Fitting a Minibinder to a Putative Phage Abortive Infection Protein

Burying an oily surface in water is favorable, but burying a polar group costs energy unless it finds a partner. This site on a putative phage abortive infection protein from Enterobacteriaceae presents both: its helices display aromatic and aliphatic side chains among amides and charges.

The target sequence is: MNREQKLSHYYRFVYNLLKFIDGSNLSDVHKKKYVNILRAQLSDYELLMLFYNGQSPKGKKFIFYFEKYSLLDNLPVNKLIFKIHVVFCEKSAWGDNDEALRYFPQTD

The 90-residue starting binder is: MSNEERLEKILKYFIELLSSKGKDKEVLDEIYDELKKFYKSIDVKDVFIEEILEDIKDLKKNPKNKDDIIAYEILLLIAIVRIFFILIFQ

The predicted pose of the binder on its target:
Amino acid sequence: MNREQKLSHYYRFVYNLLKFIDGSNLSDVHKKKYVNILRAQLSDYELLMLFYNGQSPKGKKFIFYFEKYSLLDNLPVNKLIFKIHVVFCEKSAWGDNDEALRYFPQTD
Amino acid sequence: MSNEERLEKILKYFIELLSSKGKDKEVLDEIYDELKKFYKSIDVKDVFIEEILEDIKDLKKNPKNKDDIIAYEILLLIAIVRIFFILIFQ
């Protein structure tokens, strides 16, 4: 397998795992627990790859899970290509990521 | 075993788990045992994989309800994703 094929399988694995958790009969509390376990093992590099894959036609389906589960909570904004790219996902994708939240208007 | 054969095995385990959808504990137990052997064979120390495999032990030994079987499958899938990432980036 070349690098593009390996990355494609990686993205498929992460997507199908999120879909499996989200589509299960577990309570929302337990779904969040297991998504948080997955998130805890993702490095900054992995989060960065997932974020930019989510901007592609094949990867845009990840955006729903980013936003529902705040998967980008720990993504360092200074590692983005441009910091304004924070706005490519809704505010909820960033959870308590204070650096990212500065790019969204206050609405409460 | 070659890296290509390792990647093919991980793909196979992932597909089998998704097909089971937490309904076949015998498949989960088989994959857990194979995954432990597989992890030992790649000669990598990874705290997250070791913690996940340890957390599974209680779910494998004494599942209390079907939610525990779903959790078992979820934890196996998380371990597989982590192993796959390690294999492609070493």

All structures, and all gains or losses in binding, are estimates from computation rather than measurements. Edits always refer to the binder, and each variant is built on and compared with the current lead, initially the starting design.

The first variant is L7I+F48Q+R82Y. Binder L7 touches target M1 and F48 touches target Q41, while R82 hydrogen-bonds to that glutamine's backbone and forms a salt bridge with target E46. The variant is a far poorer predicted binder. I7 and Q48 only graze their partners, and Y82 loses both polar links. Any of these losses could contribute.

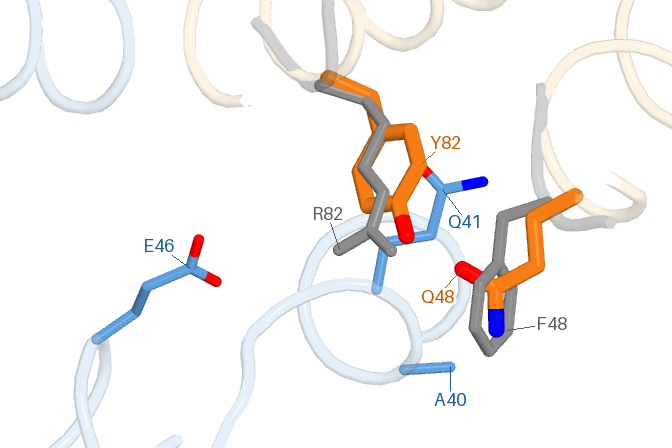
R82Y and F48Q near target A40, Q41 and E46, with old side chains gray, new ones orange and target residues blue. The close-ups each come from a single predicted structure, whose polar contacts are dashed; the text counts only contacts that most of the models share.

In V81I+I88K, the original valine meets target F13 and the isoleucine meets target K6. Predicted binding is much weaker. No reliable binding geometry emerges, so repulsion between binder K88 and target K6 is only a possibility.

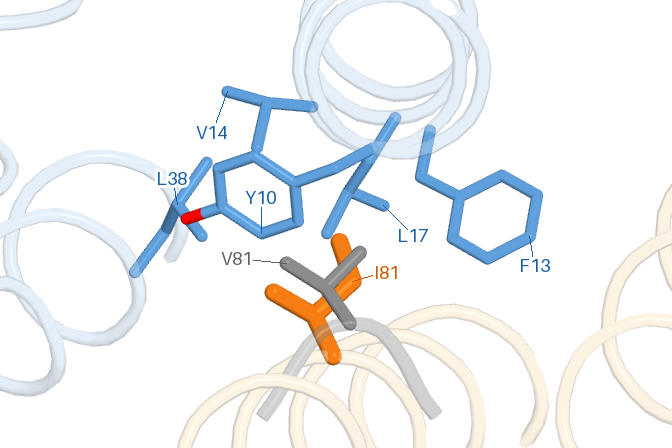
V81I beside target Y10, F13, V14 and L17.

I52V+E73I+F84M alters a marginal contact with target Q41, a contact with target F20, and a ring lying against target H9, Y10 and F13. This is a much poorer predicted binder. V52 has no consistent partner, but I73 and M84 keep their neighbors. The contacts explain little, though flexible methionine may fill the space less well than a ring.

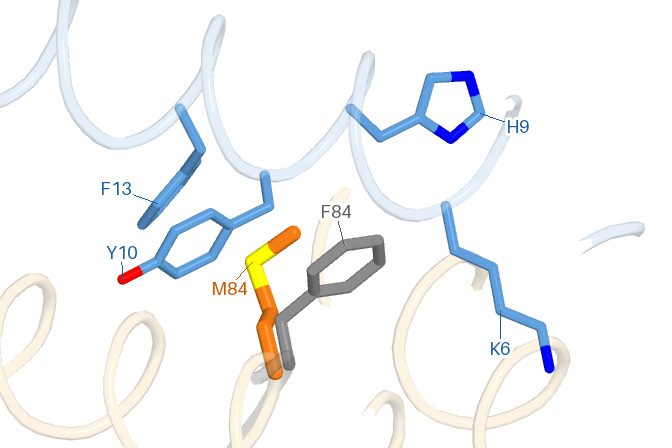
F84M beside target K6, H9, Y10 and F13.

F14V+D67E+A71K replaces residues that touch target F13 and N16, L26, and Y34, respectively. It is predicted to bind far more weakly. V14 falls short of target N16, E67 keeps its contact, and K71 adds target L26 and H30. A shrunken side chain and a partly buried charge may outweigh the added reach.

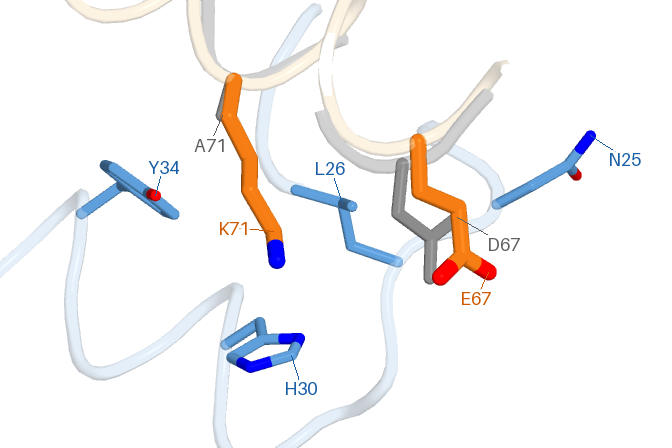
A71K and D67E near target L26, H30 and Y34.

Next comes L7V+D67Y+I74K. Binder L7 and D67 touch target M1 and L26, while I74 nestles among target F20, I21 and Y34. The result is a far poorer predicted binder, with no dependable placement on the target. Forcing lysine into that oily cluster is a plausible cause.

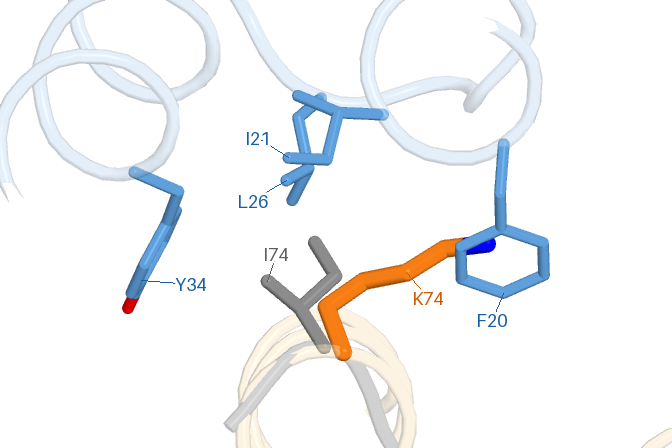
I74K near target F20, I21 and Y34, with the variant overlaid on the earlier design's pose.

L11I+I70N changes a leucine against target H9 and F13 and an isoleucine against target L26. Predicted binding falls sharply, and the position of the binder is uncertain. Asparagine may suit the target's leucine poorly, but the edits cannot be separated here.

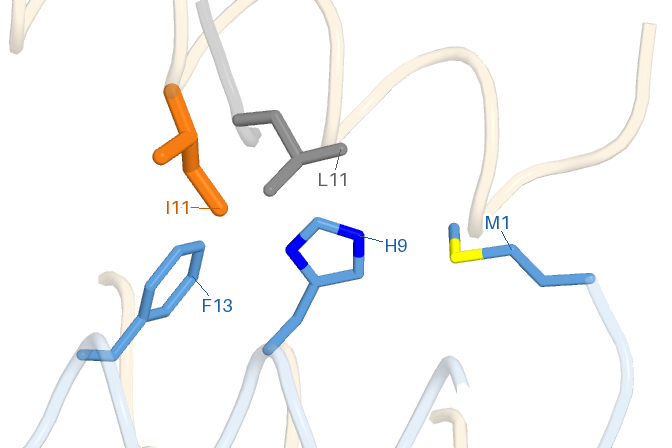
L11I near target M1, H9 and F13, with the variant overlaid on the earlier design's pose.

In I10S+V81I+R82Q, binder I10 only brushes target F13, V81 rests against it, and R82 links to target Q41 and E46. The variant is predicted to bind much more weakly. I81 spreads across target Y10, F13, V14 and L17, but S10 has no stable contact and Q82 loses the backbone hydrogen bond and salt bridge. Those losses probably outweigh the added packing.

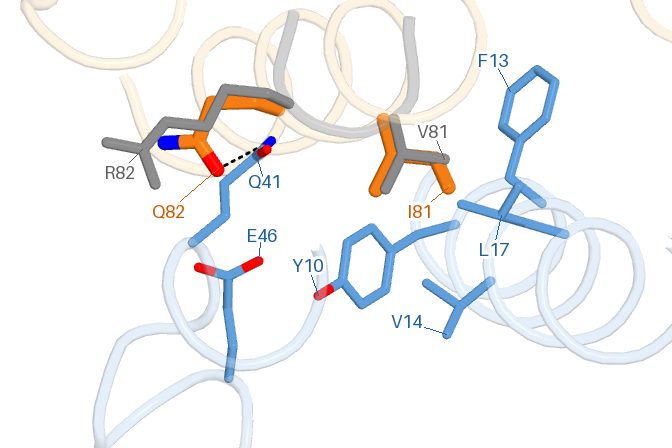
V81I and R82Q near target Y10, F13, V14, L17, Q41 and E46.

E73Q+L77Q+V81I edits one face of the binder's fourth helix, where E73 touches target F20, L77 touches target L17 and F20, and V81 touches target F13. This is a better predicted binder and becomes the current lead. Q73 stays against target F20 without a charge, Q77 keeps only target L17, and I81 again reaches target Y10, F13, V14 and L17. Its extra carbon may fill a hollow, although the credit belongs to the set. The earlier losses with V81I now seem attributable to its companion edits.

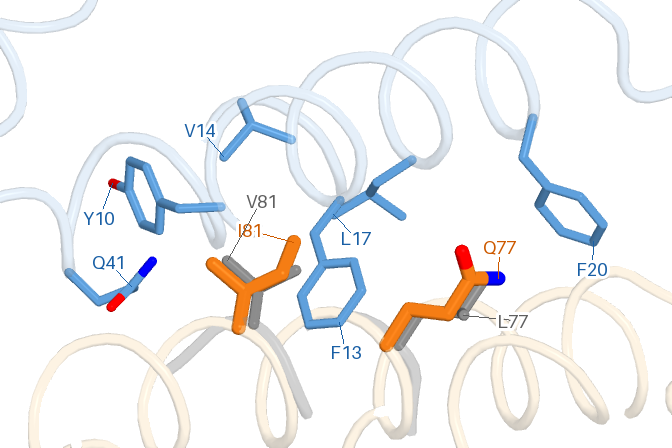
V81I and L77Q near target Y10, F13, V14, L17 and F20.

I10T+I81L changes the glancing contact with target F13 and the isoleucine just installed. It is predicted to bind more weakly. L81 has the same neighbors as I81, T10 has no lasting partner, and binder E4 loses its hydrogen bond to the backbone of target M1. Branching at 81 may matter, or the polar residue at 10 may unsettle the first helix.

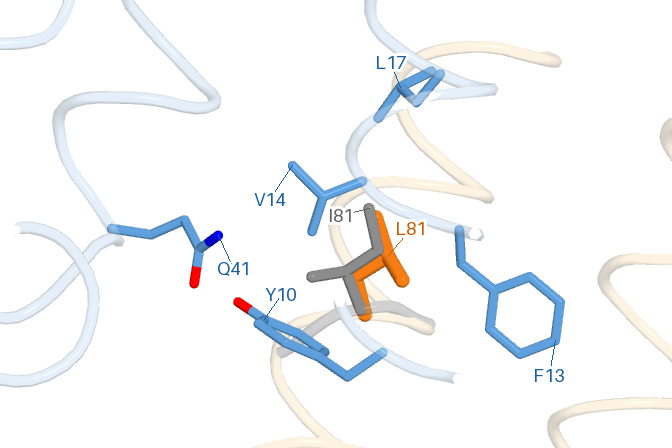
I81L beside target Y10, F13, V14 and L17.

L11I+D67N revisits the leucine against target H9 and F13 and the aspartate against target L26. The variant is predicted to bind more tightly, and both edits join the current lead. I11 additionally reaches target M1, and N67 keeps its contact. Elsewhere, binder I70 gains target F20 and R82 adds a hydrogen bond to target Q41. Closer packing and removal of a charge beside leucine may both help, and I70N becomes the likelier cause of the earlier loss with L11I.

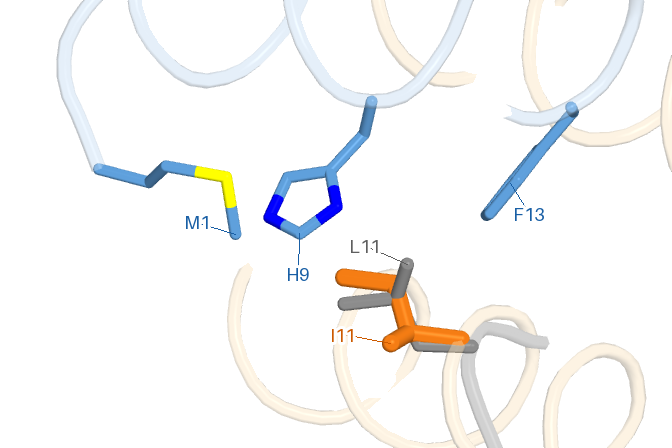
L11I beside target M1, H9 and F13.

In L75I+F85T+I88F, binder L75 lies against target Y34 and I37, F85 against target Y10, Y45, E46 and M49, and I88 against target K6. This is a far poorer predicted binder. I75 slips out of regular contact, F88 keeps its partner, and T85 retains only target E46, now with a hydrogen bond. That bond apparently cannot repay the lost nonpolar packing.

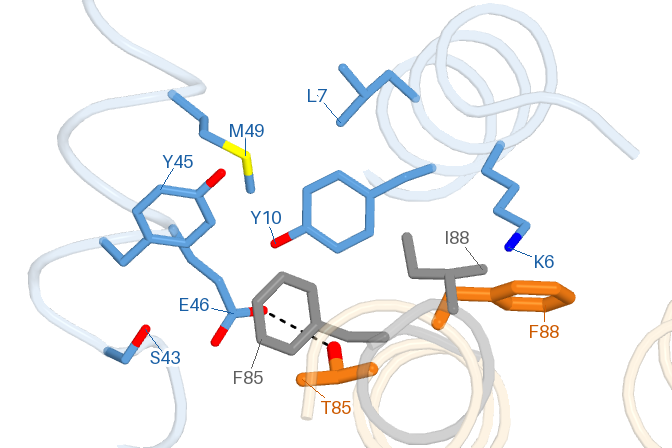
F85T and I88F near target K6, Y10, Y45, E46 and M49.

F14L+F85M replaces the ring against target F13 and N16 and the ring in the pocket lined by target Y10, Y45, E46 and M49. Predicted binding is weaker. L14 loses target N16, and M85 loses target Y45 and M49. Both remain hydrophobic, suggesting that shape matters as well as oiliness.

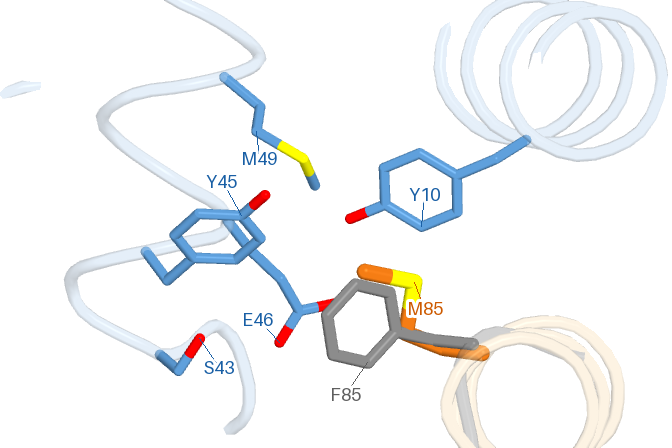
F85M near target Y10, Y45, E46 and M49.

I11H+I81F exchanges the isoleucines that cover target M1, H9 and F13 and target Y10, F13, V14 and L17. It is predicted to bind far more weakly, and no trustworthy complex emerges. Rigid rings may not fit spaces that accommodate branched chains.

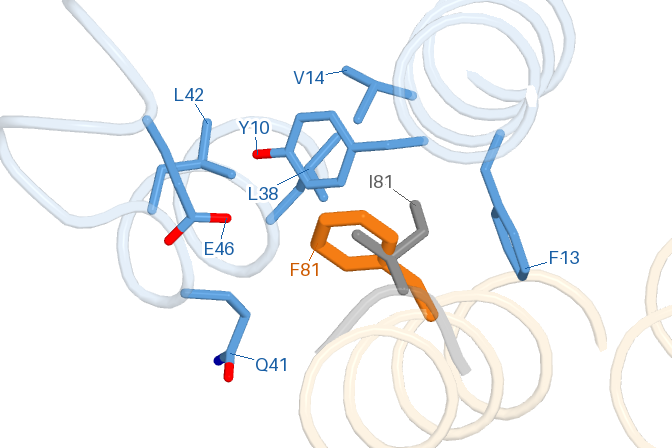
I81F near target Y10, F13, V14 and L38.

In E4P+F84H+F85Y, binder E4 hydrogen-bonds to the backbone of target M1, F84 touches target K6, H9, Y10 and F13, and F85 occupies its pocket. The outcome is a much poorer predicted binder. P4 lacks the hydrogen bond, H84 loses target K6, and Y85 loses target Y45 and M49. The more polar rings may be costlier to bury, while proline may disturb the first helix.

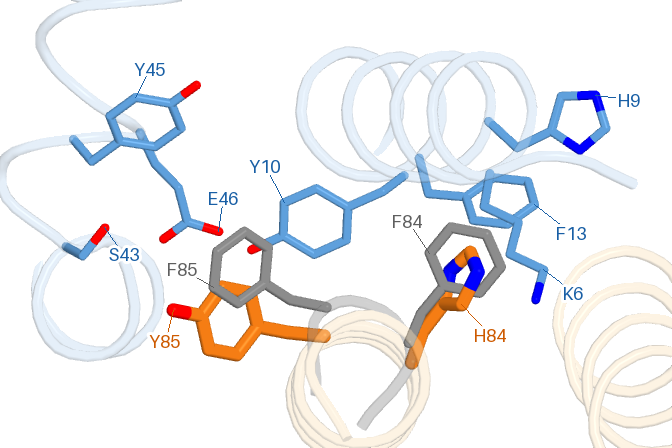
F84H and F85Y near target K6, H9, Y10, F13, Y45 and E46.

F14V+I74V+F85K alters the contact with target F13 and N16, the cluster at target L17, F20, I21 and Y34, and the pocket beside target Y45. Predicted binding drops steeply. V14 again misses target N16, while V74 keeps its neighbors. K85 forms a salt bridge with target E46 and a hydrogen bond to the backbone of target Q41, but loses target Y45 and M49, and binder R82 loses its own bond to that backbone. Lysine may simply compete with arginine while leaving the pocket underfilled.

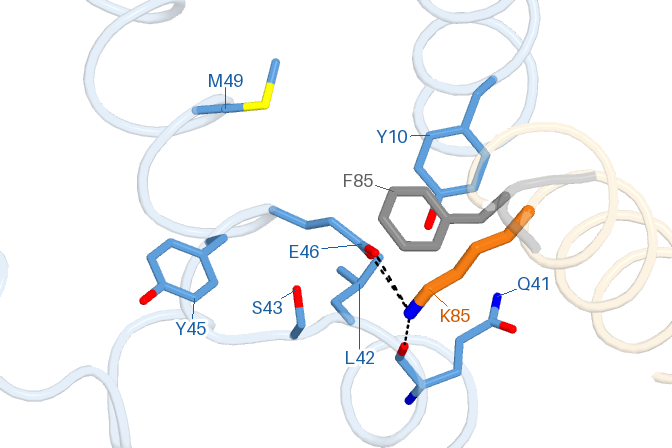
F85K near target Y10, Q41, Y45, E46 and M49.

F84L+F85Y changes just the adjacent rings, which flank target Y10 and extend to target K6 and M49. This variant is also a far poorer predicted binder. L84 loses target K6, and Y85 again loses target Y45 and M49. The repeated pattern suggests that even an added hydroxyl spoils the fit at 85, though leucine may share the blame.

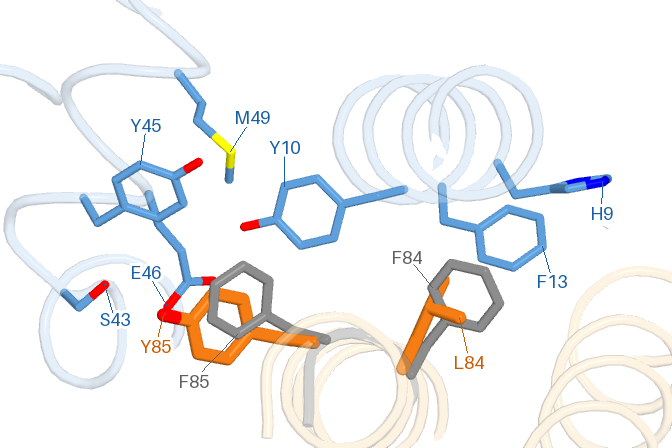
F85Y and F84L near target H9, Y10, F13, Y45, E46 and M49.

Q73K+Q77F replaces the glutamines against target F20 and L17. It is predicted to bind much more weakly. K73 keeps its partner and F77 adds target F13 and N16, but binder E4 and L7 lose their hold on target M1 and K6. The bulky ring may displace the first helix, and the new charge may also cost something.

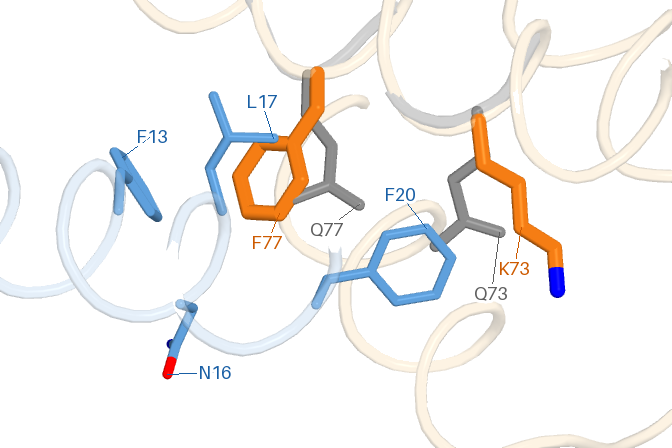
Q77F and Q73K near target F13, N16, L17 and F20.

E4W+I11V+Q77M changes the hydrogen bond to target M1, the isoleucine against target M1, H9 and F13, and the glutamine against target L17. The variant is a far poorer predicted binder. W4 spreads over target M1, K6 and H9 without the hydrogen bond, V11 keeps only target F13, and M77 adds that ring. Binder F14 loses target F13 and N16, so the larger side chains may gain contact at the expense of the first helix's fit.

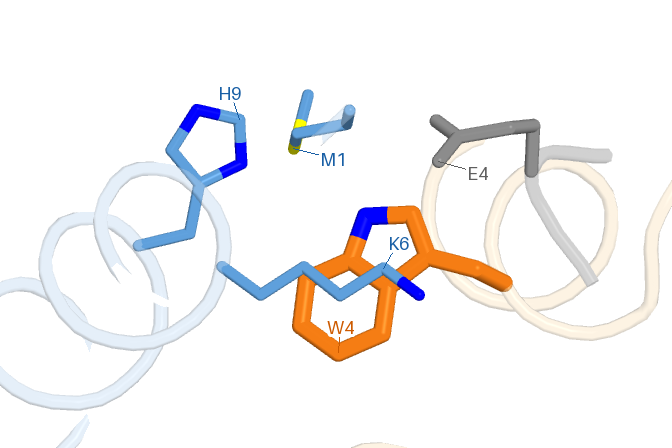
E4W near target M1, K6 and H9, with the old binder overlaid on the new pose.

The best design overall carries L11I+D67N+E73Q+L77Q+V81I. It is a far better predicted binder than the start, and its interface is modelled with confidence.

Its sequence is: MSNEERLEKIIKYFIELLSSKGKDKEVLDEIYDELKKFYKSIDVKDVFIEEILEDIKDLKKNPKNKNDIIAYQILLQIAIIRIFFILIFQ

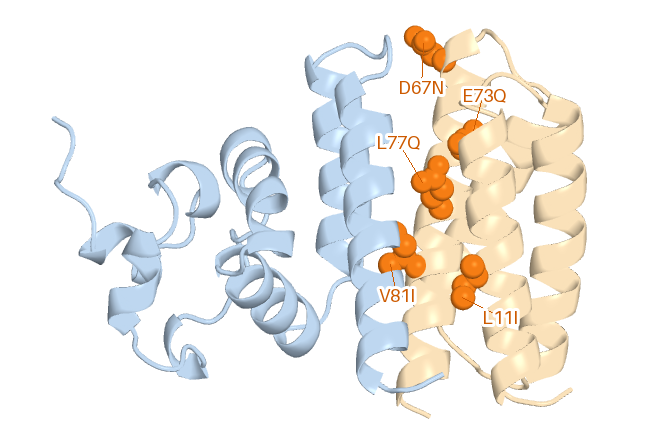
The final complex, with the target pale blue, the binder pale orange and side chains that differ from the start as orange spheres.

The predictions favor a closely fitted nonpolar core with neutral polar edges, although the grouped edits leave individual contributions uncertain. The binder's fourth helix carries most of the interface: I70, I74, L75 and I78 cover the patch around target F20, L26, Y34 and I37, and I81 fits among target Y10, F13, V14 and L17. Phenylalanine is favored at binder 84 and 85, the latter reaching target Y45 and M49. The first helix contributes I11 and F14 against target F13.

Among polar binder residues, the predictions favor neutral amides at 67, 73 and 77, arginine at 82 to hydrogen-bond with target Q41, and glutamate at 4 for the backbone of target M1. They argue against lysine on the nonpolar face, larger side chains at 77 and 81, smaller ones at 11 and 14, and trading a well-fitted ring for a new polar bond.